# Substitutions in a minibinder against a Mor transcription activator domain-containing protein

An arginine surrounded by acidic binder side chains is the most distinctive residue of this site on the target, a Mor transcription activator domain-containing protein. None of the 89-residue binders described here has been made or assayed, and both their structures and their binding are computational predictions.

Target sequence: MIYKNGRDVLPPSLLKELQKYVQGELVYIPKPSDRRASWGEVSGTRKLLAERNEEIYRFFTSGWTIMDLEKKYHLSGESIRKIIVKTR

Starting binder sequence: GPDDRHQLIIINADSEEGLELGLDRIEAGEPFAEDMSEEEAIAQLPPENQAIVRGILAVIRRYGLEPEISVMTMEDDNGNTVSLSRITV

Folding the sequences together gives this model.
């Protein structure tokens, strides 16, 4: 029996394991069934980065230092400071 | 071609500007070089990222997939390296 559903995706366990290695951002663009899916993946990544920036702000206001945040997120101190100013 | 496969693109940058530059290049559809060997692609990365990418490829292979990689490097406005590693499966 062959299942022909819309769009194949990579196993979530694979994606989760890969994210453990990544020191930056991982963008997954699934094998397309139409162009709208590829567009949505980039927009989804921008949303996740915005959520990351909200988290950075919360850690900062909770007492984390700029240096702690640099190490946790692999961003420069300049970028952490810009995120904090932009997100408040 | 890569349009028919899953793509995993890793953006290695230490700044928000670098991450956004990488995302902008992906959204614009910037072409990655074809016919690049795995070792040629990995050699373009900073040494610390080479080990990461080798680990990622090993995980993908452990899942029974056959990845292909190509790499693009660029610099942000401060001269810091931004690397895009595209892995298709």
């Amino acid at each position: 029996m062959i299942y022909k559903n819309g769009r194949d995706v990579l196993p979530p366990s694979l994606l989760k394991e890969l994210q453990k290695y990544v020191q930056g951002e991982l963008v997954y663009i699934p094998k397309p069934s139409d162009r709208r899916a590829s567009w949505g993946e980039v927009s989804g990544t921008r949303k996740l980065l915005a959520e990351r920036n909200e988290e950075i702000y919360r850690f900062f206001t909770s007492g984390w230092t700029i240096m702690d945040l640099e190490k946790k997120y692999h961003l420069s101190g300049e970028s952490i400071r810009k995120i904090i100013v932009k997100t408040r | 071609g890569p349009d028919d496969r899953h793509q995993l693109i890793i953006i290695n940058a230490d700044s928000e500007e670098g991450l956004e530059l990488g995302l902008d290049r992906i959204e614009a559809g910037e072409p990655f070089a074809e016919d690049m060997s795995e070792e040629e692609a990995i050699a373009q990365l900073p040494p610390e990222n080479q080990a990461i990418v080798r680990g990622i490829l090993a995980v993908i292979r452990r899942y029974g997939l056959e990845p292909e990689i190509s790499v693009m490097t660029m610099e942000d406005d401060n001269g810091n390296t931004v690397s895009l590693s595209r892995i298709t499966v």

The arginine, target R46, faces binder helix 1. Binder strand 1 pairs with the target strand running from E25 to I29, and binder helix 3 lies against the target helix bearing L14, L18 and Y21. Each candidate is compared with the parent sequence, meaning the best design up to that point.

(1) I60W replaces a helix 3 isoleucine that rests against target L18. Predicted affinity decreases, and the parent sequence is kept. The candidate has no reliable modelled placement, but the indole ring may be too large for the space beside L18.

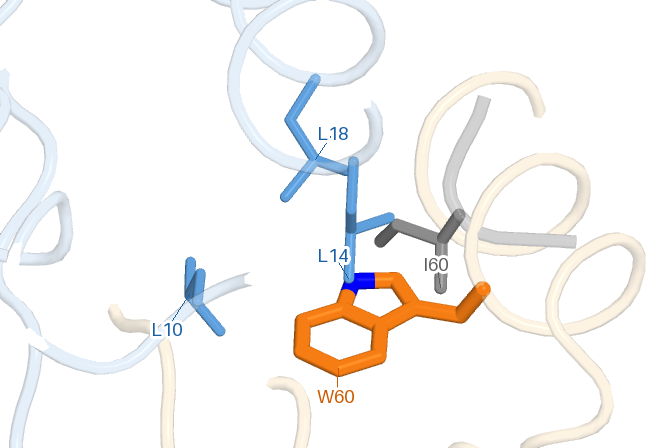
Binder substitution I60W, with the old side chain in gray, the new one in orange, and target L10, L14 and L18 in blue. Dashes in these pictures mark polar contacts in a single prediction; the discussion ignores those that don't recur across predictions.

(2) D14I alters a binder loop residue whose backbone hydrogen-bonds to that of target S76. Predicted affinity increases, and this candidate becomes the parent sequence. The isoleucine keeps that bond, adds further backbone hydrogen bonding and packs against S76, while binder L19 and L23 gain contact with target L49 and V42, respectively. A branched, nonpolar side chain probably seats the loop and the following helix more closely.

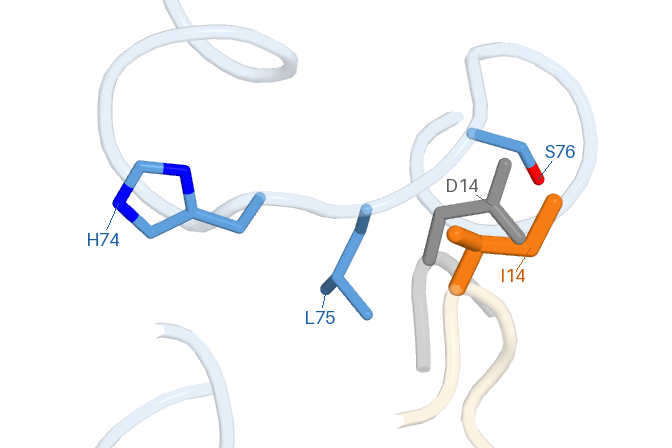
Binder substitution D14I beside target H74, L75 and S76.

(3) In helix 1, E16W replaces a glutamate that hydrogen-bonds to target N53, makes a backbone hydrogen bond to S79 and forms a salt bridge with K86. The result is a decrease in predicted affinity, so glutamate stays. No dependable bound structure emerges; a bulky aromatic ring plausibly suits these polar partners poorly.

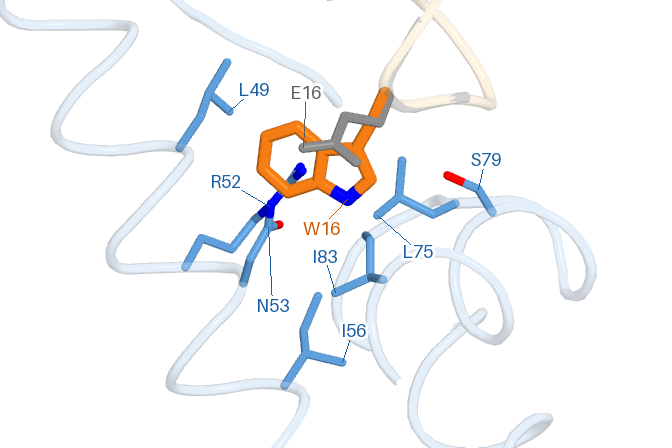
Binder substitution E16W, overlaid on the parent pose, near target R52, N53, S79 and I83.

(4) Binder E27, further along helix 1, touches target V42 and pairs with R46. With E27W, predicted affinity decreases, and the candidate is set aside. The tryptophan's contacts are uncertain, although losing the negative charge beside R46 is a likely cost.

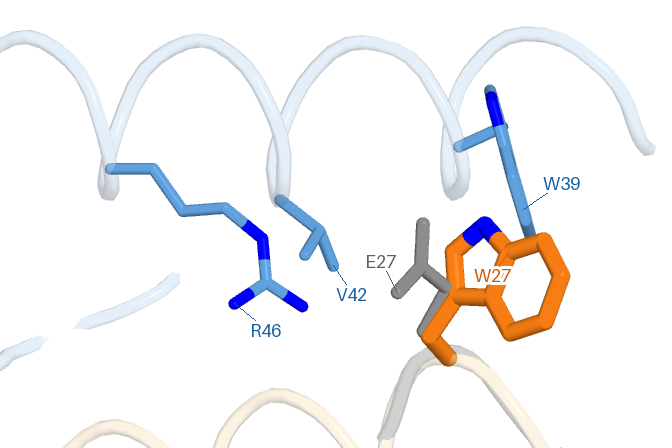
Binder substitution E27W, overlaid on the parent pose, with target W39, V42 and R46.

(5) V59I enlarges a helix 3 valine that lies against target E17, L18 and Y21. Predicted affinity is essentially unchanged, and the parent sequence stands. Isoleucine meets the same residues, and binder I56 gains contact with target V22. The extra carbon seems to fit without adding much.

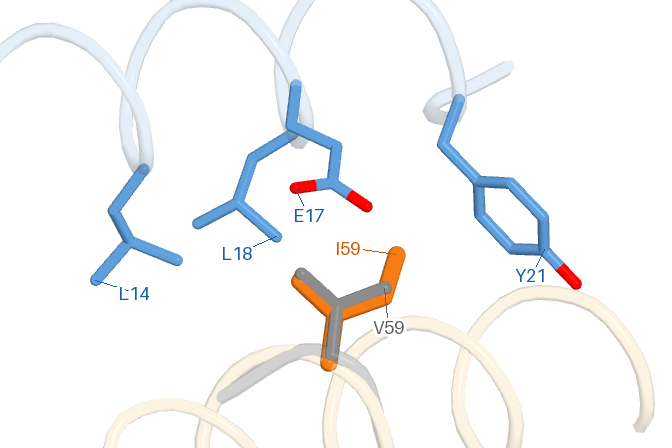
Binder substitution V59I with target L14, E17, L18 and Y21.

(6) I60M exchanges the binder isoleucine next to target L18 for a flexible, unbranched side chain. Predicted affinity decreases, so the substitution is dropped. The complex cannot be modelled with confidence. Since methionine is also hydrophobic, the difficulty may lie in its length or shape.

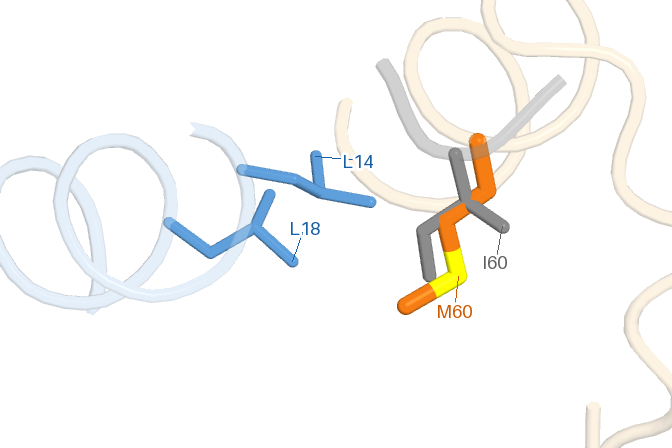
Binder substitution I60M next to target L14 and L18.

(7) The helix 1 aspartate replaced in D24A forms a salt bridge with target R46. Predicted affinity decreases sharply, and aspartate is retained. Although the candidate's binding mode is unresolved, alanine cannot pair with arginine, which suggests that this salt bridge is an important anchor.

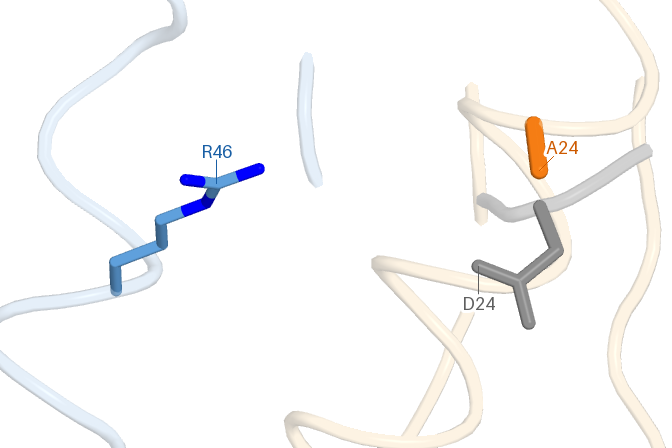
Binder substitution D24A with target R46.

(8) I52S puts a small polar residue in place of a helix 3 isoleucine that contacts target Y21 and Q23. Predicted affinity increases, and the substitution is carried forward alongside D14I. Serine hydrogen-bonds to the Y21 backbone and still touches Q23. Binder N49 gains a hydrogen bond to target Q23 and binder L8 reaches target L18, while the salt bridge from binder E17 to target K82 is among the contacts lost. The end of this target helix appears to offer polar groups that a hydroxyl can use and a hydrocarbon cannot.

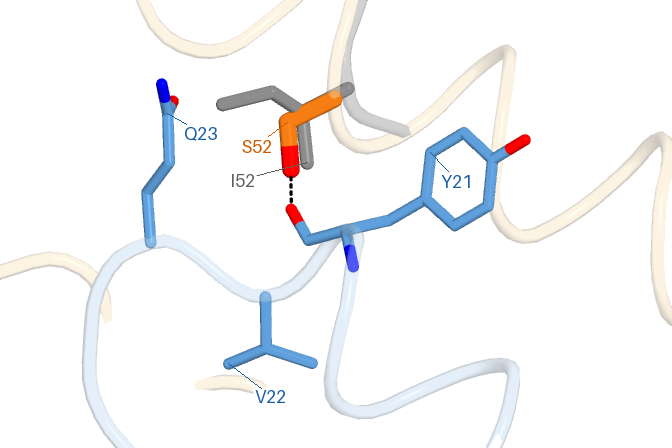
Binder substitution I52S beside target Y21, V22 and Q23.

(9) This candidate combines L8A and E16G. Binder L8, in strand 1, packs against target L10, L18, L26 and Y28, while binder E16 engages target N53, S79, I83 and K86. Together the substitutions decrease predicted affinity, and neither is kept. Alanine only grazes target L26 and V27, glycine scarcely reaches K86, and binder I14 loses its hydrogen bonds to target S76. Lost hydrophobic packing and a looser start to helix 1 could each contribute, but their effects cannot be separated.

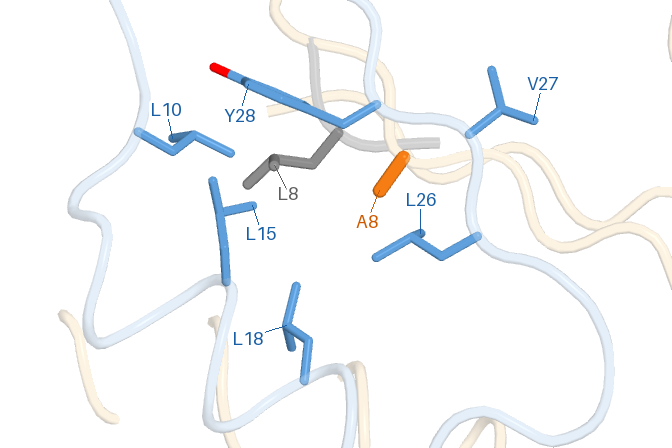
Binder substitution L8A among target L10, L18, L26, V27 and Y28.

(10) H6P is paired with E16D. Binder H6, in the loop before strand 1, touches target D8, V9, L10 and P30 and hydrogen-bonds to Y28 and the K31 backbone. Binder E16 again contacts target N53, S79, I83 and K86. A large increase in predicted affinity follows, and both substitutions enter the parent sequence. Proline touches only target P30, but binder D4 now hydrogen-bonds to target S33 and binder Q7 meets target P32. Aspartate keeps the glutamate's other partners and forms its salt bridge with target R52 in place of K86. Proline may stiffen the loop and the shorter acid may fit more neatly, though neither can be credited alone.

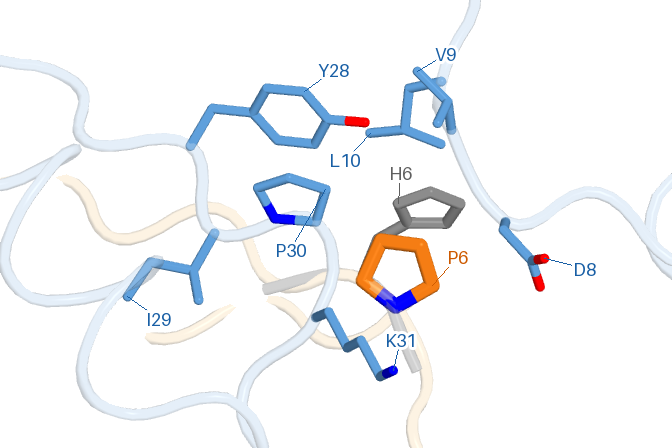
Binder substitution H6P with target D8, V9, L10, Y28, P30 and K31.

(11) I60V shortens the binder side chain that touches target L18. Predicted affinity stays about level, and isoleucine remains. Valine only brushes target L14 and L18, while binder L8 regains contact with L18, which it lacks in the parent sequence. Taken with tryptophan and methionine, this suggests that position 60 tolerates a smaller branched residue more readily than a longer or bulkier one.

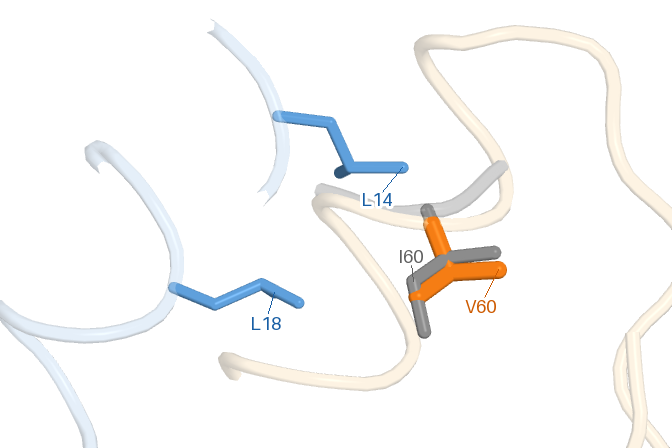
Binder substitution I60V near target L14 and L18.

(12) L23D introduces an acid into helix 1, where leucine lies against target V42, T45 and R46. The decrease in predicted affinity is large, and the parent sequence is unchanged. No trustworthy bound arrangement is obtained. Despite the nearby arginine, this position probably needs nonpolar packing, and burying a carboxylate is generally costly.

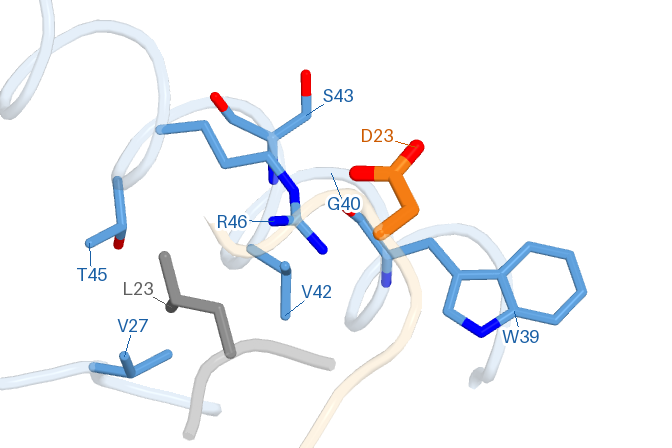
Binder substitution L23D, overlaid on the parent pose, near target V27, V42, T45 and R46.

(13) Y63W replaces a helix 3 tyrosine that contacts target P11 and L14 and hydrogen-bonds to S13 and the L14 backbone. There is little change in predicted affinity, so tyrosine stays. Tryptophan covers target P11, S13 and L14 and hydrogen-bonds to target E17. Either aromatic hydrogen-bond donor apparently serves here.

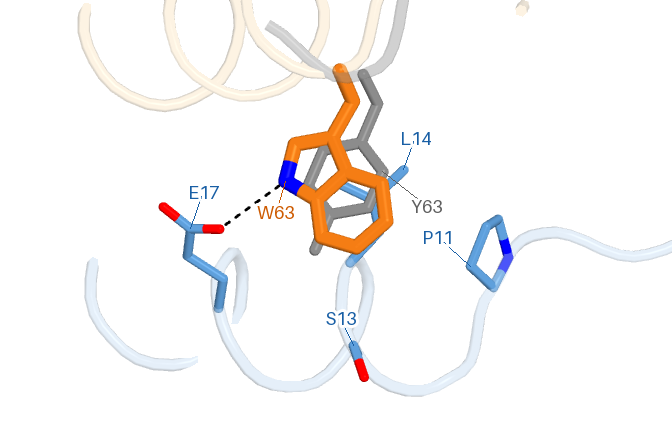
Binder substitution Y63W with target P11, S13, L14 and E17.

(14) D16N and G64I are made together. Binder D16 forms a salt bridge with target R52 and contacts N53, S79 and I83, whereas binder G64, in a loop, has no persistent target contact. Predicted affinity holds roughly steady, and neither substitution is adopted. Asparagine hydrogen-bonds to R52 and keeps S79 and I83 but loses the N53 bond; the isoleucine finds no lasting partner. A charge at position 16 may therefore be dispensable, unless the substitutions offset each other.

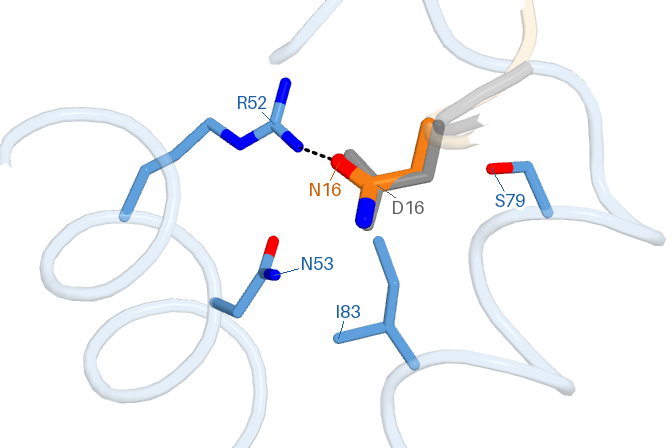
Binder substitution D16N among target R52, N53, S79 and I83.

(15) S15N accompanies I26F. Binder S15, in a loop, lightly touches target L75 and S79, and binder I26, in helix 1, packs against target V27 and V42. Predicted affinity decreases greatly, and both are discarded. Asparagine makes only marginal contact with S79, while phenylalanine keeps V42 but trades V27 for target I29. Binder I10 loses its packing with target V22 and L26, and binder D4 its bond to the target S33 backbone. The larger ring may disturb the fit of strand 1, though an effect of S15N cannot be excluded.

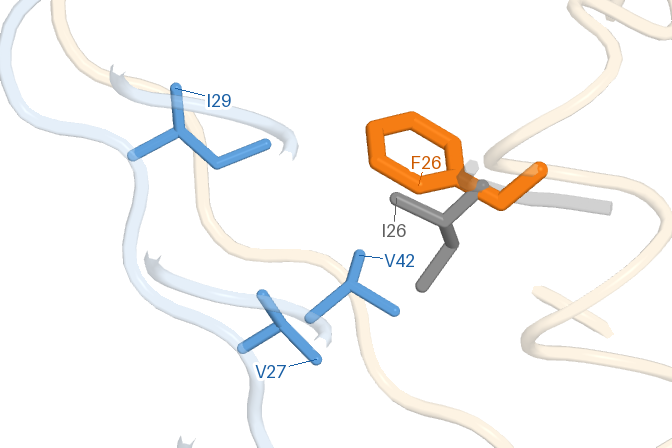
Binder substitution I26F beside target V27, I29 and V42.

(16) L23Q places a neutral amide where the binder leucine meets target V42, T45 and R46. Predicted affinity decreases steeply, and leucine is retained. Glutamine leaves those partners to hydrogen-bond with target E25. Strand 1 gains some packing, but binder I10 loses target V22 and binder D4 loses its hydrogen bonds to target S33. As with aspartate, a polar group seems unable to replace leucine's hydrophobic contact.

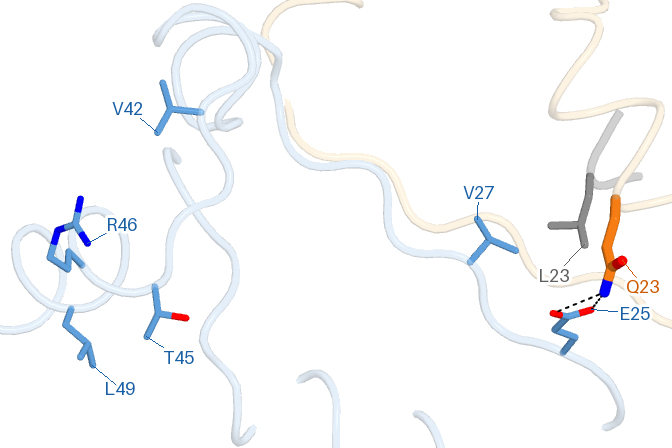
Binder substitution L23Q with target E25, V42, T45 and R46.

Candidate 10 is the best design overall. It carries H6P, D14I, E16D and I52S, and its predicted affinity is far higher than that of the starting binder.

Final binder sequence: GPDDRPQLIIINAISDEGLELGLDRIEAGEPFAEDMSEEEAIAQLPPENQASVRGILAVIRRYGLEPEISVMTMEDDNGNTVSLSRITV

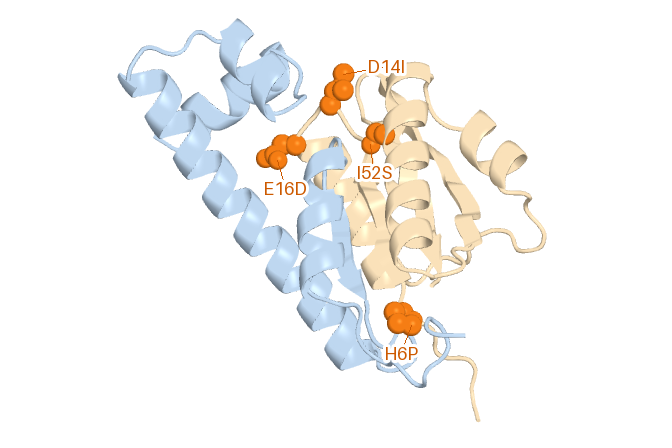
The final complex, with the target in pale blue, the binder in pale orange and the side chains that differ from the start as orange spheres.

The predictions favor a binder that pairs a strand with target E25 to I29 and flanks it with helices. On helix 1, they favor acids at positions 24 and 27 facing target R46, leucine at 23 and probably an aliphatic residue at 26. Isoleucine is preferred to aspartate at loop position 14, and a short acid or amide appears to suit position 16. Proline at 6 and leucine at 8 belong to the best design, although neither is tested alone.

On helix 3, the predictions favor serine at 52, compact branched hydrophobic residues at 59 and 60, and tyrosine or tryptophan at 63. They weigh most heavily against a polar residue at 23, loss of the acid at 24, and the combination of S15N with I26F. They also disfavor tryptophan at 16, 27 or 60, methionine at 60, and trimming positions 8 and 16 together.